# Fitting a nanobody to a charged helical surface

The target, a PadR family transcriptional regulator from Micrococcales, offers a helical surface where small nonpolar patches lie among arginines and aspartates. A nanobody binding here must cover those patches while accommodating charges of both signs.

Target sequence: MVFLLLGLLHDGPRTLYDLHRRFSRGISLFYAASFGSIQRALDRARDSGWVTVDDVPDSARGRRLYSLTAAGRTRWREWMGEPPTGSNPEQTMLAKVYLLGRLPETERAACLAEIRSRLDADASALTALAADLDAAEVPDAARENHRFERATLDYGLRSHALAVQWLDDLEQS

Starting nanobody: QVQLQESGGGLVQAGGSLRLSCAASGSISSDDIMGWYRQAPGKQREFVAISIGDITAYAGSVKGRFTISRDNAKNTVYLQMNSLEPEDTAVYYCNVNTPSGGYWGQGTQVTVSA

The predicted pose of the binder on its target:
Amino acid sequence: MVFLLLGLLHDGPRTLYDLHRRFSRGISLFYAASFGSIQRALDRARDSGWVTVDDVPDSARGRRLYSLTAAGRTRWREWMGEPPTGSNPEQTMLAKVYLLGRLPETERAACLAEIRSRLDADASALTALAADLDAAEVPDAARENHRFERATLDYGLRSHALAVQWLDDLEQS
Amino acid sequence: QVQLQESGGGLVQAGGSLRLSCAASGSISSDDIMGWYRQAPGKQREFVAISIGDITAYAGSVKGRFTISRDNAKNTVYLQMNSLEPEDTAVYYCNVNTPSGGYWGQGTQVTVSA
């Protein structure tokens, strides 16, 4: 959350409302966010010195304007170069690609290479999990559960193949 | 049930080429996943290439050197391997994945000598 917001703030100062609208414009397809979750992430960014906060003049609602600091730019750029990690790597990958135009052109290939390396590893891991599932002895009572569980691994393989091809197409465009 | 038979492995000098084939028997849709994986001694099996309909995907280590192709009329998938390196030495496995399960061939040995 935090680094997605730091990336969006490269476009200039934004209110909480402005940032939440950006999620409604397509980010919500891969990253769900509430006003509360965005506010908490902005508070952490402020406490870390990555953003500054100013009051919006003449706002009847007392809206706050968030601006990216030099420290925030540096930390975001470092994050863009890190491998996609955590429990939701697809979400992180899409967030980085969404923000890629804000990264200096000379660094974009390295960012995409880290994403590619993660996708290659995940394809190998998903295949190992699928092989384990296929080798398991399944009681008749559990056969339908096993069928639907196996279908999610098939989806995982398909989504990874699509993601790899999509990255290749992106790099060539 | 799907049964897979790989062929085309062998010994080749570095810089050489090989073409692997995998014939599948049974009911396979053009939208089912067909692909190639490899396992070197002491390593885990790793992704090499996948074909699903018009989608093709390659591991970074083989992109630009290997080409997967598919003949749906023959239920056959191919792997054209060019510019082979000693690091490509492995047993290569054909794989088919359907929503109901995955199927593996017995593997074919590829050995690339320096």

Structures and outcomes are all computed, with each edit's effect inferred from how a model rates the predicted interface rather than from measurement. Numbering runs sequentially along each chain, not by an antibody scheme. Edited residues belong to the nanobody, and the residues they touch belong to the target unless stated otherwise.

At the outset, the nanobody's framework rests against the target around Asp120 and Thr127. Its CDR1 and CDR2 loops cover the stretch from Leu157 to Gln165, and CDR3 reaches Asp134 and Arg150. Each step edits the running best, initially the starting design.

## Polar positions in the loops

Step 1. What do Asp32Glu, Asp54Lys and Gly102Asp do together? Asp32 in CDR1 grazes Arg158, Asp54 in CDR2 grazes Gln165, and the backbone of Gly102 in CDR3 hydrogen-bonds to Asp134.

Result: The variant comes out behind in the prediction and docks differently. Glu32 has no lasting partner, Lys54 brushes the target's Asp58, and Asp102 forms salt bridges with Arg21 and Arg22 near the like-charged Asp18. New ion pairs need not mean a better interface.

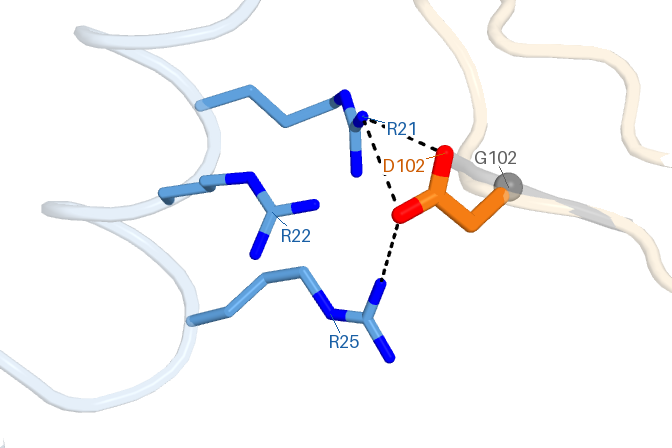
Gly102Asp near the target's Arg21, Arg22 and Arg25, with the old binder laid onto the new pose (old residue gray, new side chain orange, target residues blue). Dashes in these pictures mark polar contacts in a single prediction; the description keeps to bonds found in a majority of the models.

Step 2. How does Asn97Asp fare? This CDR3 asparagine hydrogen-bonds to Arg150.

Result: The edit is expected to reduce affinity, and no reliable pose emerges. An acid might pair with arginine, but the target's Asp154 is also nearby and may favor the neutral amide.

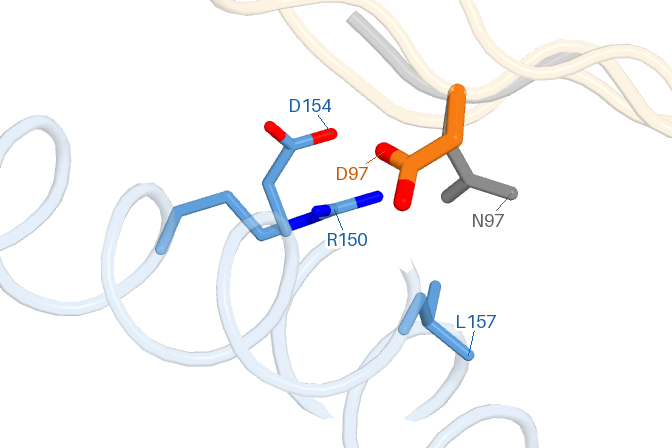
Asn97Asp laid onto the earlier pose, with the target's Arg150, Asp154 and Leu157.

Step 3. What follows from Gly53Glu? This CDR2 glycine has no persistent target contact.

Result: The modelled interface deteriorates sharply, leaving the docking uncertain. Contacts do not explain this; the loop may need a backbone shape that glycine adopts easily.

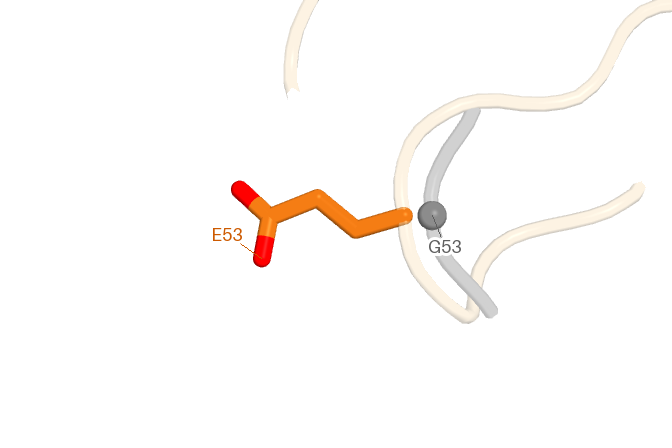
Gly53Glu, with no target residue close enough to be drawn.

Step 4. What about Thr98Asp, at a CDR3 position with no regular partner?

Result: This is a poorer predicted binder. Asp98 only skims Arg150 and Asp154, so repulsion from the latter may go uncompensated.

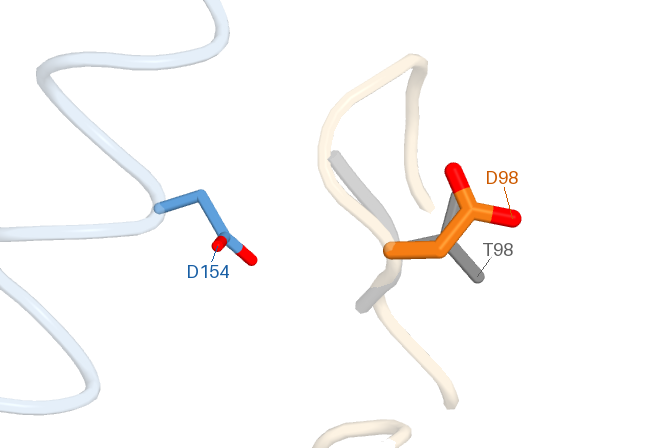
Thr98Asp beside the target's Asp154.

## The nonpolar patch and the neighboring loops

Step 5. How do Ile33Met, Ala57Leu and Ala59Tyr combine? Ile33 in CDR1 lies against Leu157 and Arg158. In CDR2, Ala57 sits on Ala161 and Val164, while Ala59 just reaches Asp120.

Result: Binding is predicted to be much weaker, with no dependable pose. Enlarging two alanines could crowd the helices, though no single edit can be blamed.

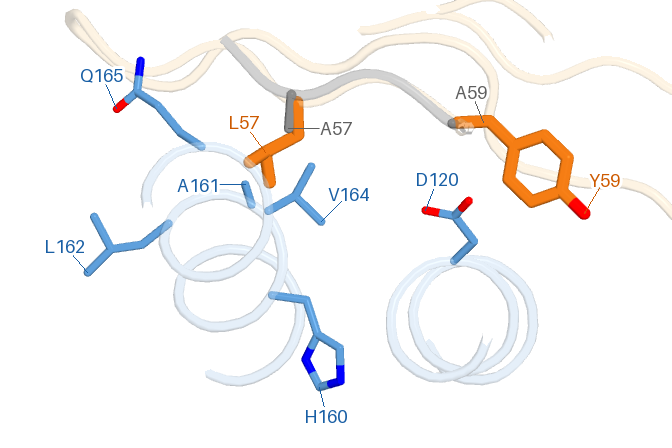
Ala57Leu and Ala59Tyr laid onto the earlier pose, with target residues including Asp120, Ala161 and Val164.

Step 6. What comes of Ile55Met, Tyr58Trp and Ser100Thr? In CDR2, Ile55 covers Ala161, Leu162 and Gln165, and the Tyr58 backbone hydrogen-bonds to Arg116. Ser100 in CDR3 has no stable contact.

Result: The variant falls far behind in the prediction and cannot be placed with confidence. Losing isoleucine's branched shape or adding tryptophan's bulk might be responsible.

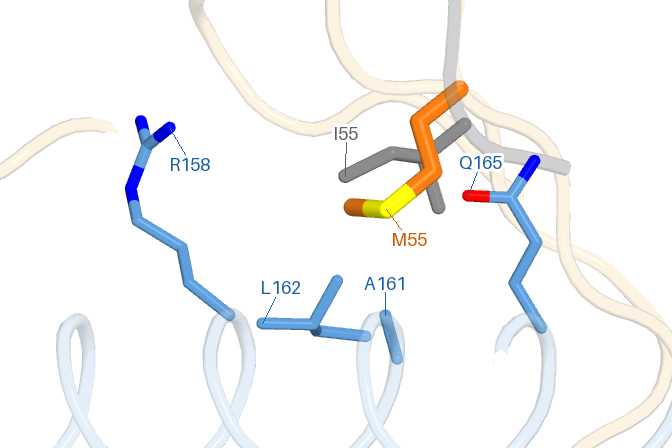
Ile55Met with the target's Arg158, Ala161, Leu162 and Gln165.

Step 7. What does Pro99Glu do? This CDR3 proline makes no consistent contact.

Result: It is expected to reduce affinity greatly, and the pose becomes unreliable. An added acid near the target's Asp154 is a plausible cause.

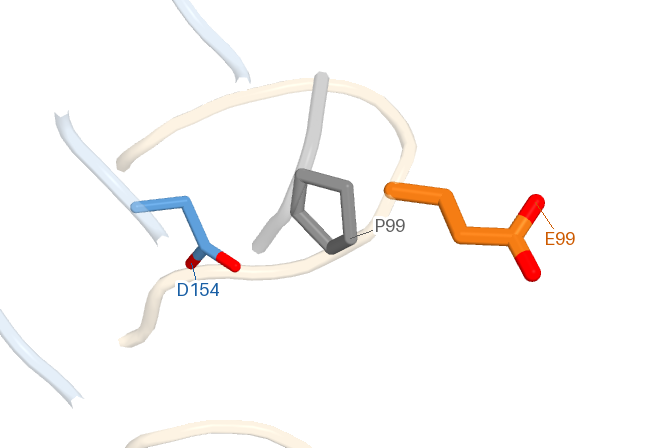
Pro99Glu near the target's Asp154.

Step 8. How do Ile50Phe, Asp54Asn and Thr98Ala fare? Ile50 in CDR2 lightly touches Ala161, Asp54 grazes Gln165, and Thr98 has no fixed partner.

Result: This is a much poorer predicted binder, without a convincing pose. A rigid ring at position 50 may fit badly, but the three effects cannot be separated.

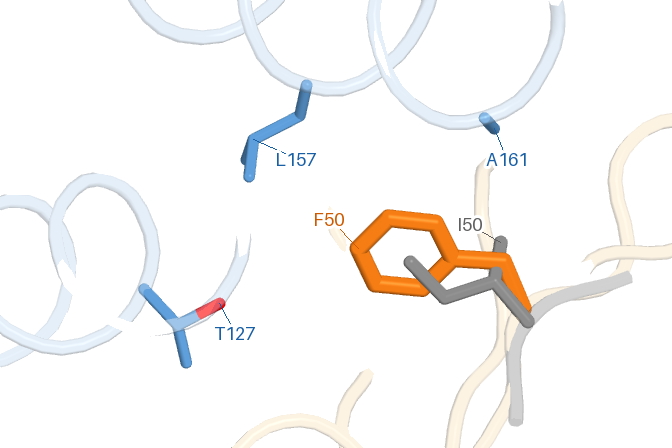
Ile50Phe with the target's Thr127, Leu157 and Ala161.

Step 9. What about Ile33Leu, Tyr58His and Gly101Pro? Ile33 rests on Leu157 and Arg158, the Tyr58 backbone bonds to Arg116, and Gly101 in CDR3 brushes Asp134 and Arg150.

Result: The modelled interface deteriorates. Yet all three positions keep their contacts, the nanobody's Pro99 gains packing and a backbone hydrogen bond with Ala151, and its Ser100 settles against Arg147. The contacts do not account for the loss.

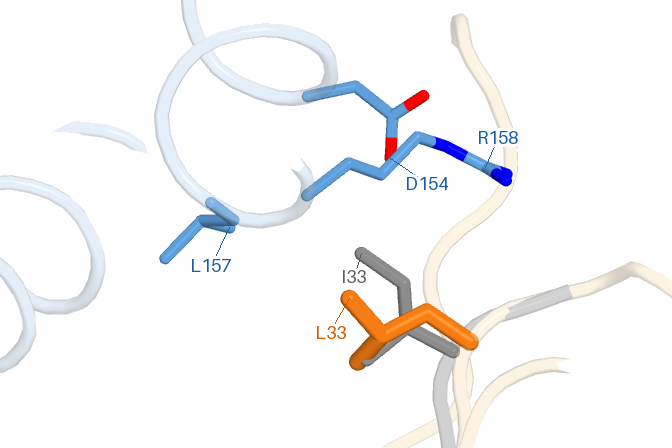
Ile33Leu with the target's Asp154, Leu157 and Arg158.

## CDR3 beside Asp134 and Arg150

Step 10. What happens with Gly101Lys alone? The glycine makes only glancing contact with Asp134 and Arg150.

Result: The variant is predicted to bind more tightly and becomes the running best. Lys101 touches the same pair just as lightly, with no salt bridge. Longer-range attraction to the target's aspartates may help, though the contacts do not establish it.

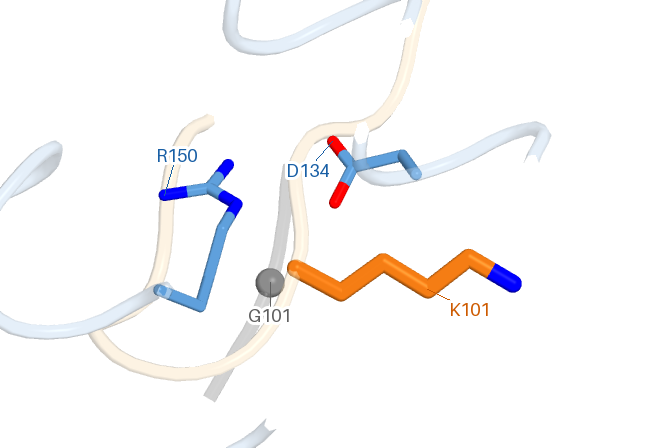
Gly101Lys near the target's Asp134 and Arg150.

Step 11. What does Gly102Asn do next door? The Gly102 backbone hydrogen-bonds to Asp134.

Result: It comes out far behind the running best in the prediction. Asn102 keeps the bond and adds packing against Ala130, so lost contacts are not the reason. A side chain here may strain the loop.

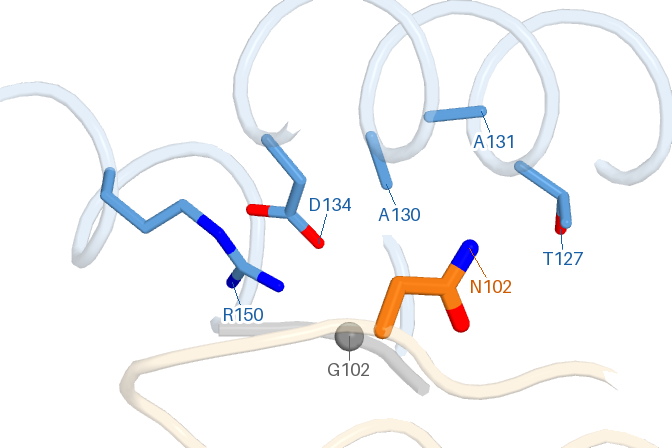
Gly102Asn among target residues including Ala130, Ala131 and Asp134.

## Across the loop surface

Step 12. How do Ile55Val, Thr98Ser and Ser100Asp combine? Ile55 covers Ala161, Leu162 and Gln165. In the running best, Thr98 skims Arg150 and Asp154, and Ser100 skims Asp134 and Arg150.

Result: The combination is predicted to bind more weakly. Val55 and Ser98 keep the same partners, and Asp100 also brushes Arg147. The nanobody's Pro99 gains packing on Asp154, while its Asn97 loses packing it had made on Leu157. Less nonpolar coverage or an acid near Asp134 could contribute.

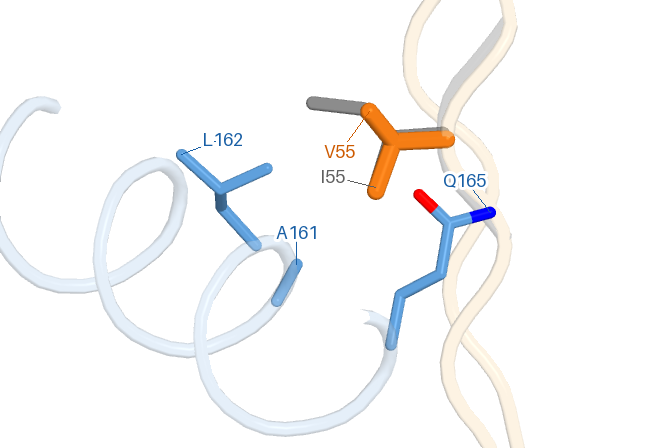
Ile55Val with the target's Ala161, Leu162 and Gln165.

Step 13. What follows from Ile52Tyr, Thr56Ala and Gly102Lys? In CDR2, Ile52 leans on Arg158 and Thr56 grazes Gln165; Gly102 bonds to Asp134.

Result: The modelled interface deteriorates severely, and no trustworthy pose remains. Replacing Gly102 may be enough, as in step 11, although the other edits could contribute.

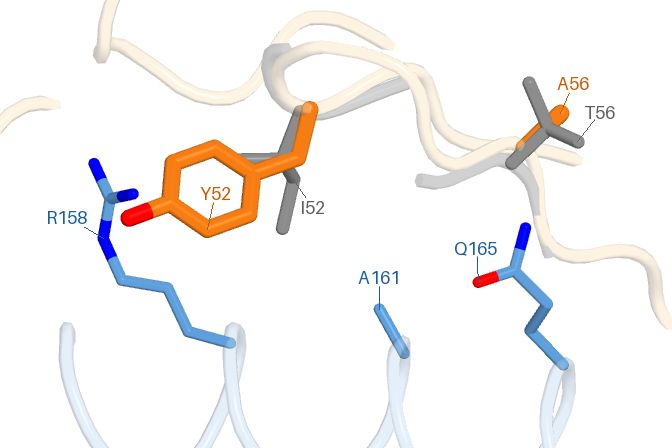
Ile52Tyr and Thr56Ala laid onto the earlier pose, with the target's Arg158, Ala161 and Gln165.

Step 14. What about Ile52Leu, Asn97Asp and Gly102Asp? Ile52 contacts Arg158, Asn97 bonds to Arg150 and rests on Leu157, and Gly102 bonds to Asp134.

Result: Affinity is expected to drop steeply, with the docking unresolved. Asn97Asp is already unfavorable alone, and Asp102 would put another acid beside the target's Asp134.

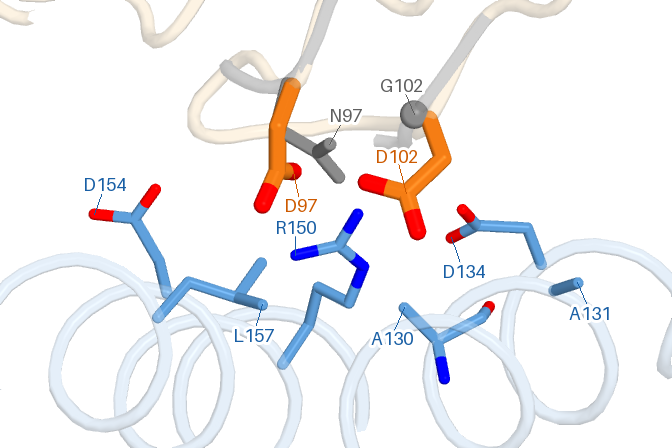
Asn97Asp and Gly102Asp laid onto the earlier pose, with target residues including Asp134, Arg150 and Asp154.

Step 15. How do Asp31Arg, Tyr58Leu and Thr98Leu fare? The backbone of Asp31 in CDR1 hydrogen-bonds to Arg158. Tyr58 now only brushes Arg116, Asp120 and Val164, and Thr98 skims Arg150 and Asp154.

Result: This is a better predicted binder, and all three edits carry forward. Arg31 keeps the backbone bond, which needs no particular side chain. Leu58 restores the backbone bond to Arg116, and Leu98 stays in light contact. The nanobody's Ile50 now presses on Ala161, while its Asn97 loses packing on Leu157. Better seating of CDR2 may help, but no edit can take sole credit.

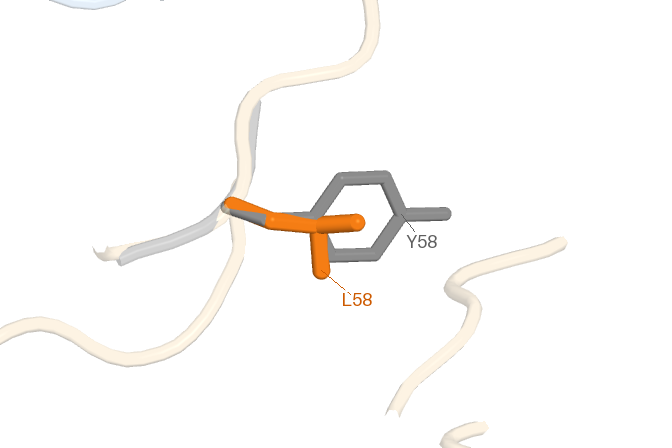
Tyr58Leu, with no target residue near enough to be drawn.

Step 16. What do Ile50Met, Leu58Ile and Pro99Gly do? Ile50 presses on Ala161, the Leu58 backbone bonds to Arg116, and Pro99 shares a backbone hydrogen bond with Ala151.

Result: The modelled interface improves, making this the running best. Met50 stays on Ala161, but both hydrogen bonds go: Ile58 grazes Arg116 and Val164, and Gly99 grazes Arg150, Ala151 and Asp154. The contacts do not explain the gain; flexibility from methionine or glycine might ease the fit.

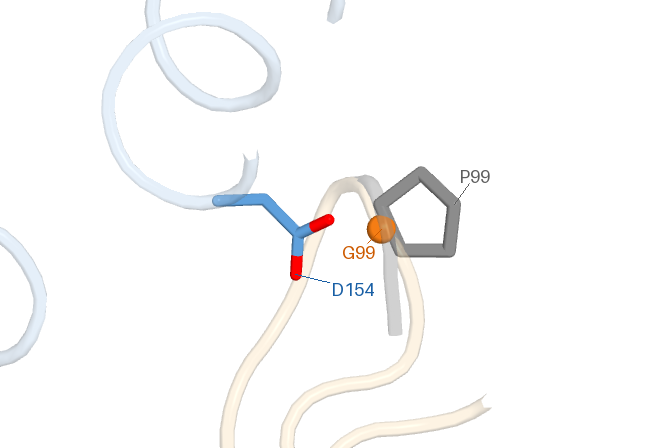
Pro99Gly near the target's Asp154.

## The whole interface

The overall best is the step 16 design, carrying Asp31Arg, Ile50Met, Tyr58Ile, Thr98Leu, Pro99Gly and Gly101Lys. It comes out far ahead of the start in the prediction, with a confidently modelled interface.

Final nanobody: QVQLQESGGGLVQAGGSLRLSCAASGSISSRDIMGWYRQAPGKQREFVAMSIGDITAIAGSVKGRFTISRDNAKNTVYLQMNSLEPEDTAVYYCNVNLGSKGYWGQGTQVTVSA

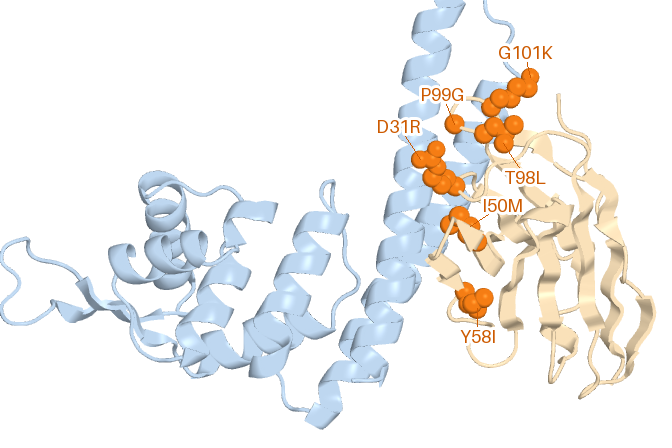
The final complex, with the target pale blue, the nanobody pale orange and the changed side chains as orange spheres.

The predictions favor aliphatic coverage of the target's stretch from Leu157 to Gln165. The nanobody's Ile33 and Ile52 meet Arg158, while Met50, Ile55 and a small Ala57 surround Ala161. Backbone hydrogen bonds from positions 31 and 54 reach Arg158 and Gln165.

The framework supplies aromatic contacts, with Tyr37 and Trp104 on the target's Thr127 and Phe47 on Asp120 and Ala123. Its Lys63 forms salt bridges with Asp168 and Glu171. These positions are never edited, so their importance is inferred from contacts alone.

In CDR3, the predictions favor neutral Asn97 against the target's Arg150, lysine at 101, and glycine at 102 bonding to Asp134. They disfavor new acids in this loop, glutamate in place of Gly53, and any tested replacement of Gly102. Larger aromatics in CDR2 also accompany large predicted losses, though only in combination with other edits.